Target, a DUF86 domain-containing protein from Brevundimonas: MSDEADANLIAEILDAAGRVKSYIATEGREGFMRQTQVYDAVCMNLLRTGECARFLSDGIKTRLPDIPWLDIVNLRNRVAHSYETLKPDVLWLIASISLPELDQALRSLDDV

Starting binder, a 123-residue nanobody: EVQLVESGGGLVQAGGSLRLFCAASGFSISPFAMAWLRQAPGKRREWVATISSDGIIVYADSVKDRFTISRDNAKNTVSLQMNSLKPEDTAIYFCARFHAFGSTLDVGGLTYWGQGTQVTVSS

Co-folded model of the target and the binder:
């Protein structure tokens, strides 16, 4: 895809990660676990992240080889089917630990 | 030659304390989240604690307020201070590079395992 398309996809991932960071900073882990609106807002932004990662070019993905792109791309399906495969504790770890690391990795690219 | 080497395990009575150490070689831990996991005989591996590259810490509910994870990026090590130990804490403890995107019901995504260190808590 074009460099412009990748830049727009990255900007959308960074926006989604920023929203998740804001939501969980305000509500903490307990608020996240207890409040359906917070939980759903986090899930929505993880779906956005996975969808954007699906269309992100191999040119970007090969620059960040330590990022588990396949798992991120599949995140939308895992969140949508939050039965046996995605427990609230795992979702919290994604939101509080792994998503900020993705954000930091994407921000490390000079031409974003 | 990427390795994680766990140490500090042993036999301790209930209520006691142990401190585990994880030494990484062949890569820098600095940009990565690091985690402790454990596996009791006949059970699935269980996530215990995670510390992010920026120092954000998350614990499993079963160990919260009893265990403390820390990292020393300069020494390329991760530690786990375990207090108020219970027989149910008996397990082999593993250090790992961690991400949650690939996680399922039992553990997050894991990169590089050591052989682990045995912790046995007797009553």
């Amino acid at each position: 895809m074009s460099d412009e398309a990748d830049a727009n996809l990255i900007a959308e991932i960074l926006d989604a990660a920023g929203r998740v960071k804001s939501y969980i900073a305000t509500e903490g882990r307990e608020g996240f676990m207890r409040q359906t609106q917070v939980y759903d807002a986090v899930c929505m932004n993880l779906l956005r992240t996975g969808e954007c990662a699906r269309f992100l070019s191999d040119g970007i993905k090969t620059r960040l080889p330590d990022i588990p792109w396949l798992d991120i791309v599949n995140l939308r399906n895992r969140v949508a089917h939050s039965y046996e495969t995605l427990k609230p504790d795992v979702l919290w770890l994604i939101a509080s630990i792994s998503l900020p690391e993705l954000d930091q990795a994407l921000r490390s690219l000079d031409d974003v | 030659e990427v390795q994680l080497v766990e140490s500090g395990g042993g036999l301790v009575q209930a209520g006691g304390s142990l401190r585990l150490f994880c030494a990484a070689s062949g890569f820098s831990i600095s940009p990565f989240a690091m985690a402790w996991l454990r596996q009791a005989p006949g059970k699935r591996r269980e996530w215990v604690a995670t510390i992010s590259s920026d120092g954000i810490i998350v614990y499993a509910d079963s160990v919260k307020d009893r265990f403390t994870i820390s990292r020393d990026n300069a020494k390329n090590t991760v530690s786990l201070q375990m207090n108020s130990l219970k027989p149910e804490d008996t397990a082999i403890y593993f250090c790992a590079r961690f991400h949650a995107f690939g996680s399922t019901l039992d553990v997050g995504g894991l990169t590089y395992w050591g052989q682990g260190t045995q912790v046995t808590v007797s009553s």

The site is mostly helical. Target L75, L93, I94, I97 and L102 supply a hydrophobic surface, alongside charged D66, D71, R78 and E101. From the binder's CDR3, F101 lies among target P68, D71, I72, L75, I94, S98 and L102, while R97 pairs with target D66. CDR2 covers target I97, and CDR1 reaches target D66 and E101. Numbering is sequential along each chain and follows no antibody scheme.

Every structure and outcome here is computed, not measured. Each mutant is built on the incumbent, the best design so far, and compared with it.

Mutant: F101Q with T104E; predicted classification: strongly affinity-reducing. The binder no longer finds a reliable placement. Its F101 ring gives way to a polar amide in largely hydrophobic surroundings, while T104, which only grazes target R78, T85 and V90, acquires a charge. Losing the ring is the likelier cause, but the swaps are not separated.

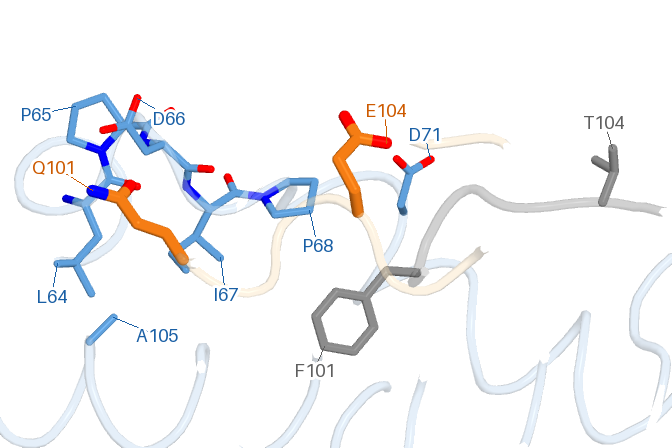
F101Q and T104E laid onto the earlier pose near target D66, P68 and D71, with old side chains gray, new ones orange and target residues blue. These views use one predicted model apiece and draw its polar contacts as dashes; some don't hold up in repeat predictions, and the text doesn't count them.

According to the prediction, the F101W mutant binds the target better than the incumbent. Tryptophan keeps the packing partners of phenylalanine and adds target L99, suggesting that the larger ring fills the space more completely. Binder L105 also gains contact with target L93. Backbone hydrogen bonds from binder positions 101 and 103 to target R78 drop out, apparently at an acceptable cost. F101W is carried forward.

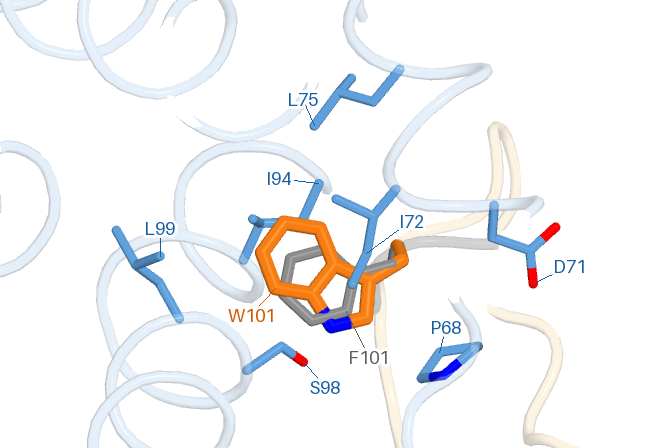
F101W among target P68, D71, I72, L75, I94, S98 and L99.

For the W101K mutant, we'd expect binding to be far weaker than the incumbent's. The indole rests against target I72, L75, I94, L99 and their neighbors, whereas lysine yields no dependable complex. A flexible chain probably cannot replace that broad surface, and burying its charge among hydrocarbons would be costly. W101 stays.

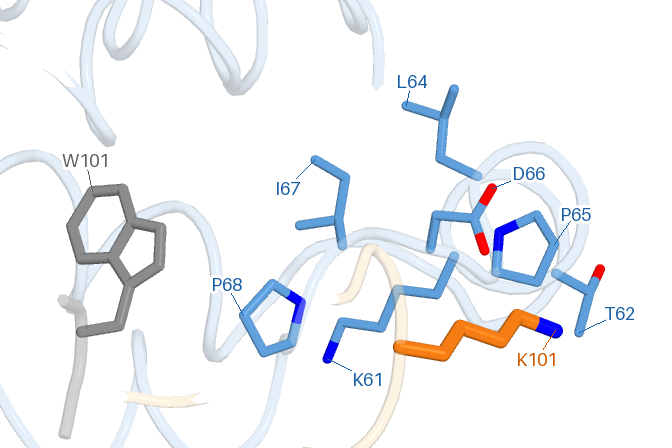
W101K laid onto the earlier pose, with target K61, T62, L64, P65, D66, I67 and P68.

Effect on affinity, R97K with Y112F: none expected. Both swaps are in CDR3. Lysine preserves the salt bridge that arginine makes to target D66, so either positive group seems adequate. Binder position 112 has no persistent target contact with or without its hydroxyl. The incumbent is unchanged.

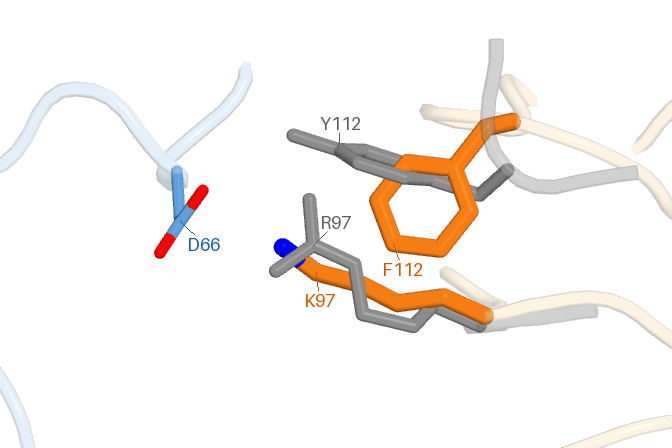
R97K and Y112F, shown with target D66.

Mutant: Y112D; predicted classification: affinity-neutral. Exchanging an aromatic ring for a short acid is chemically drastic, but neither side chain engages the target steadily. That plausibly explains the tolerance at this end of CDR3. The swap is not kept.

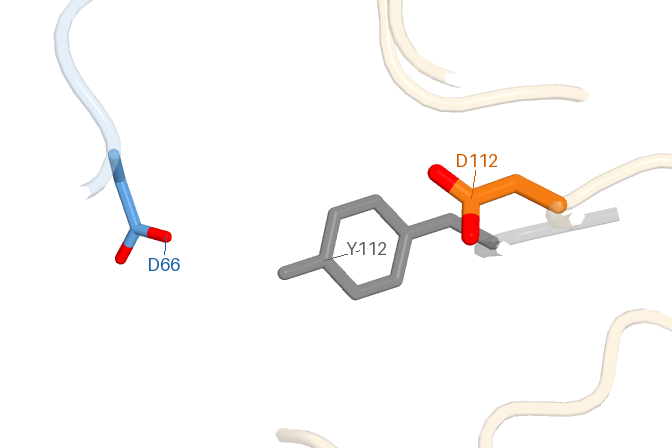
Y112D, shown with target D66.

According to the prediction, the F32D mutant binds much more weakly than the incumbent. In CDR1, F32 leans against target D66, and with aspartate the binder's placement becomes uncertain. The swap removes a packing surface and would set one carboxylate near another, so lost contact and repulsion may both contribute. F32 stays.

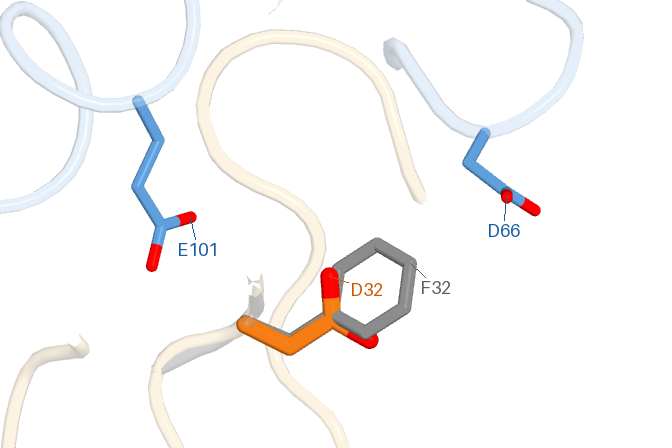
F32D laid onto the earlier pose, with target D66 and E101.

For the mutant combining S52T and F98V, we'd expect binding to be far weaker than the incumbent's. S52 in CDR2 touches target I97, and F98 in CDR3 touches target L93. The swaps add a methyl branch at the first position and remove a ring at the second, leaving no trustworthy arrangement. Either crowding or lost packing could be responsible, and neither swap is kept.

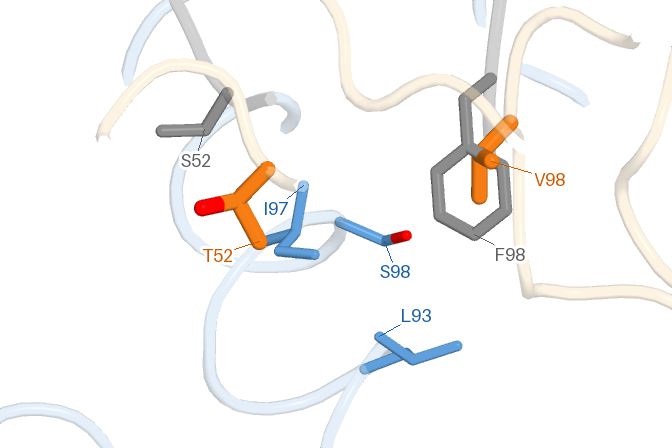
S52T and F98V beside target L93, I97 and S98.

Predicted effect on affinity, S52W: strongly detrimental. The small serine already reaches target I97, and no convincing complex emerges with tryptophan in its place. There is probably too little room for an indole between CDR2 and this helix, however hydrophobic the partner. The incumbent stands.

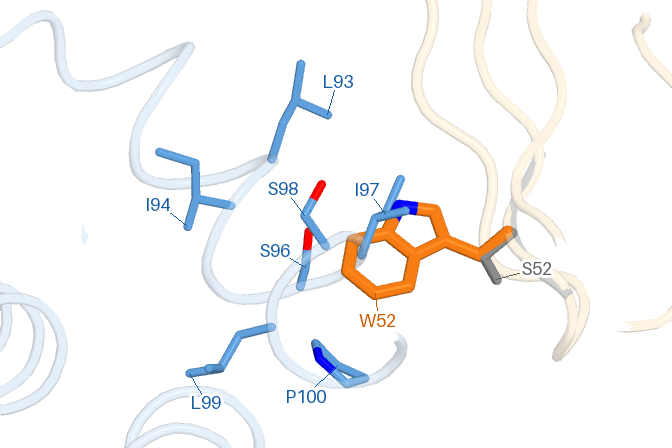
S52W laid onto the earlier pose, with target L93, I94, S96, I97, S98, L99 and P100.

Mutant: S103F; predicted classification: affinity-neutral. Serine at this CDR3 position lies against target R78, and phenylalanine keeps that contact while extending to target L75 and L86. The contacts do not explain why the added packing brings no gain. The swap is not carried forward.

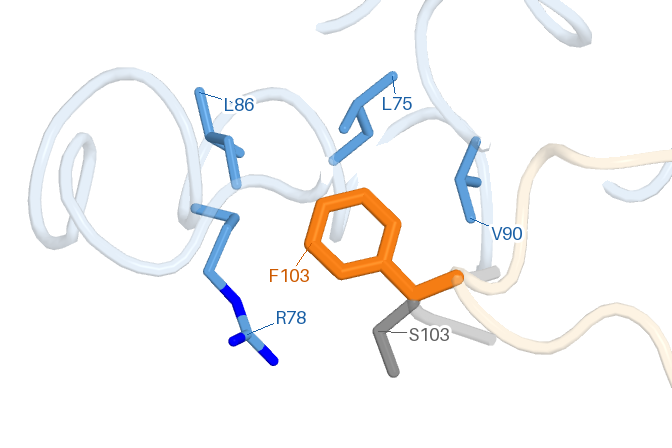
S103F with target L75, R78, L86 and V90.

According to the prediction, the mutant pairing P31L with W101V binds far more weakly than the incumbent. P31 in CDR1 only brushes target E101, whereas W101 is extensively packed, and the mutant cannot be placed with confidence. Valine is hydrophobic but probably too short to span the space from target P68 to L99. Replacing proline could also reshape CDR1, so the blame remains unassigned. Both swaps are dropped.

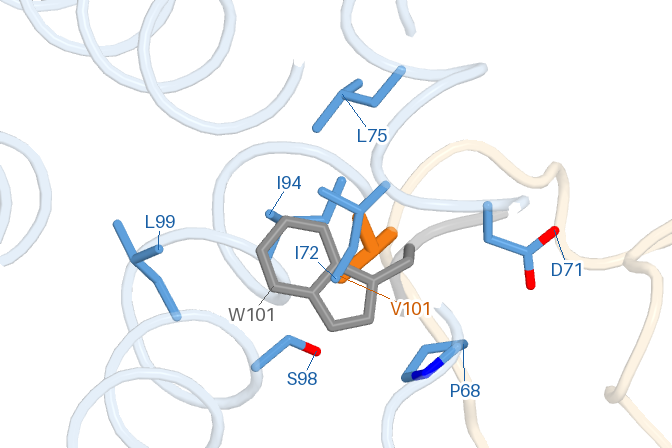
W101V among target P68, D71, I72, L75, I94, S98 and L99.

For the R97S mutant, we'd expect binding to be much weaker than the incumbent's. Serine has neither the charge nor the reach to reproduce the salt bridge to target D66, and the model gives no settled binding mode. Since lysine is tolerated here, the requirement appears to be a long, positive side chain. R97 stays.

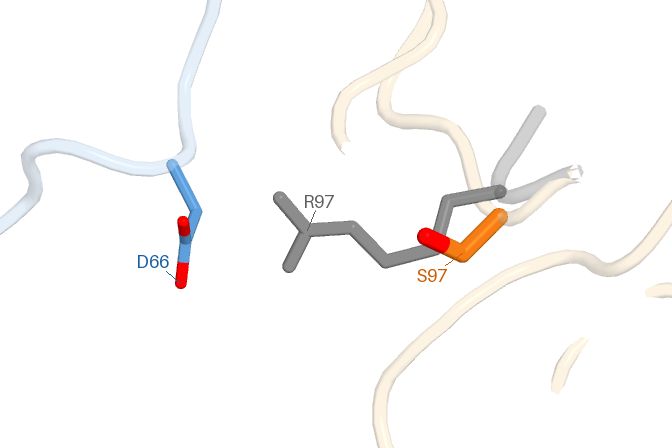
R97S laid onto the earlier pose, with target D66.

Predicted effect on affinity, F98Y with L105I: detrimental. Tyrosine at binder position 98 still meets target L93. Farther along CDR3, L105 rests on target V90 and L93, but isoleucine merely skims target K87 and V90. Branching closer to the backbone may spoil that fit, although a penalty from the tyrosine hydroxyl cannot be excluded. Neither swap is kept.

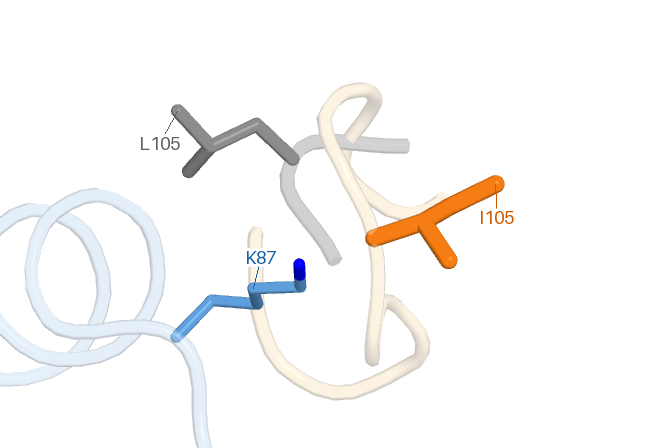
L105I near target K87, with the old binder laid onto the new pose.

Mutant: A33R with T104G; predicted classification: strongly affinity-reducing. A33 in CDR1 makes a backbone hydrogen bond to target E101, and T104 in CDR3 has only glancing contact with target K87 and V90. Arginine might seem suited to the nearby acid, yet the mutant has no reliable placement. Its bulk could prevent the close backbone approach, or glycine could loosen CDR3. The incumbent stands.

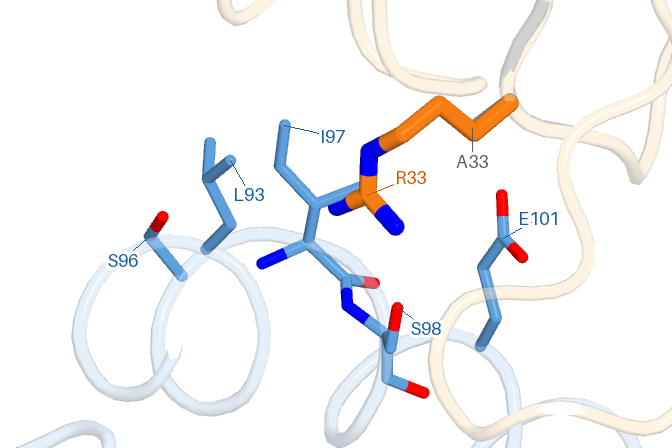
A33R laid onto the earlier pose, with target L93, S96, I97, S98 and E101.

According to the prediction, the F98V mutant binds far more weakly than the incumbent. Without the ring that meets target L93, the complex is poorly defined. Phenylalanine may support the shape of CDR3 as well as touch the target. This swap alone is enough to account for the earlier result with S52T, leaving the effect of that threonine unknown. F98 stays.

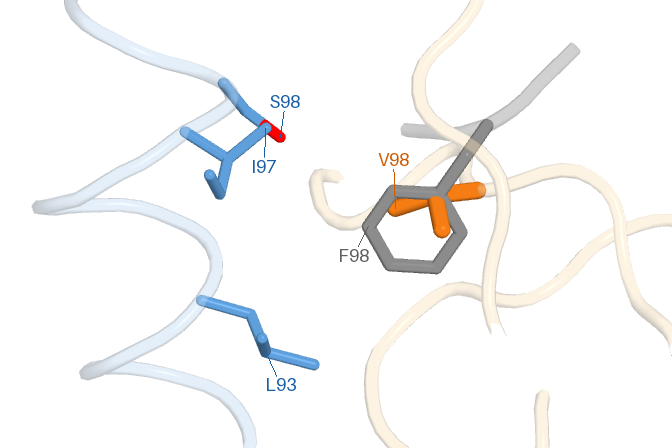
F98V beside target L93, I97 and S98.

For the I56T mutant, we'd expect binding to be stronger than the incumbent's. Both side chains at this CDR2 position sit against target I97, so the contacts offer no clear explanation. Threonine keeps the branched shape while being smaller and more polar, which might suit a partly exposed position. I56T joins F101W in the incumbent.

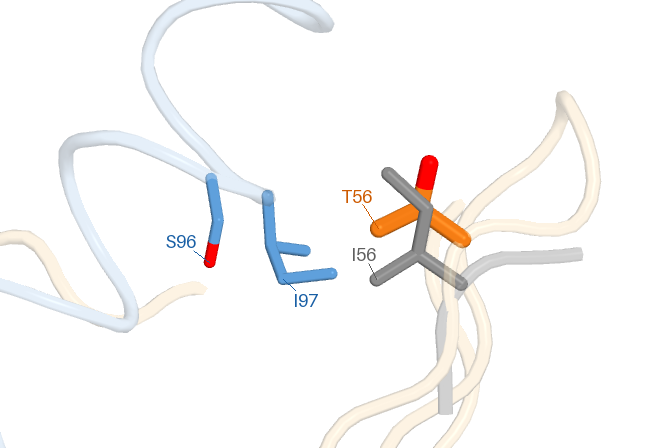
I56T beside target S96 and I97.

Predicted effect on affinity, S52G with S103G: beneficial. Binder position 52 goes from packing against target I97 to hardly reaching it, and position 103 stays in faint contact with target R78, K87 and V90. Neither glycine adds a contact. Removing side chains and freeing the backbone may let neighboring residues settle more closely, but neither swap can be credited alone. Both are carried forward.

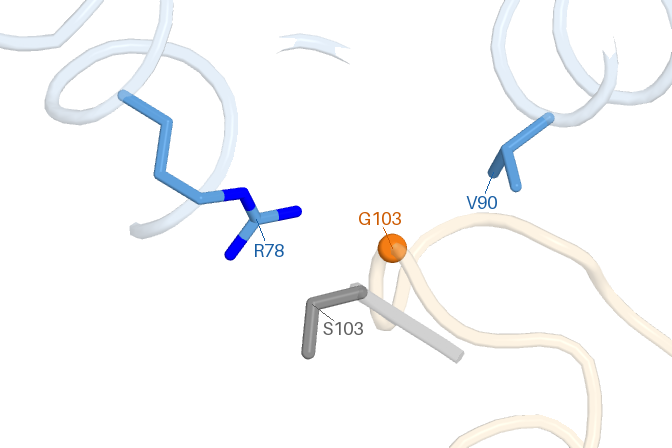
S103G near target R78 and V90.

The best design overall carries S52G, I56T, F101W and S103G. It ranks far above the start, and its interface is predicted with confidence.

Final binder: EVQLVESGGGLVQAGGSLRLFCAASGFSISPFAMAWLRQAPGKRREWVATIGSDGTIVYADSVKDRFTISRDNAKNTVSLQMNSLKPEDTAIYFCARFHAWGGTLDVGGLTYWGQGTQVTVSS

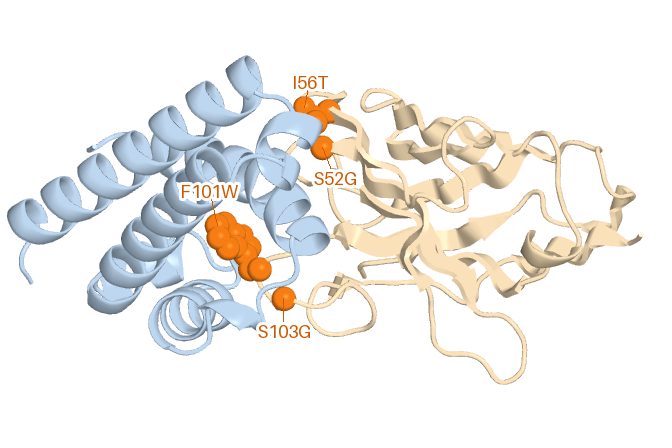
The whole final complex, with the target pale blue, the binder pale orange and side chains that differ from the start as orange spheres.

The predictions favor a large aromatic side chain at binder position 101, with tryptophan ahead of phenylalanine. In the final model it sits among target P68, D71, I72, L75, I94, S98, L99 and L102, and its backbone again hydrogen-bonds to target R78. Beside it, binder H99 meets target P68 and D71, while binder A100 touches target L93 and I94 and makes a backbone hydrogen bond to target S98. Target D66 is best served by arginine or lysine at binder position 97, with the ring of binder F32 alongside.

Along the target helix bearing L93 and I97, the favored binder offers hydrophobic W47, V58 and L105, threonines at 50 and 56, and a very small residue at 52, while its S53 hydrogen-bonds to target Q104. Phenylalanine remains the preferred choice at binder position 98, although it is not among the final model's main contacts. Binder positions 103 and 112 accept quite different side chains.

The predictions argue against lysine at binder position 101, an acid at 32, a short neutral residue at 97, bulk at 52 and valine at 98. Glutamine or valine at 101, arginine at 33 and isoleucine at 105 also look unfavorable, though each is seen only alongside another swap.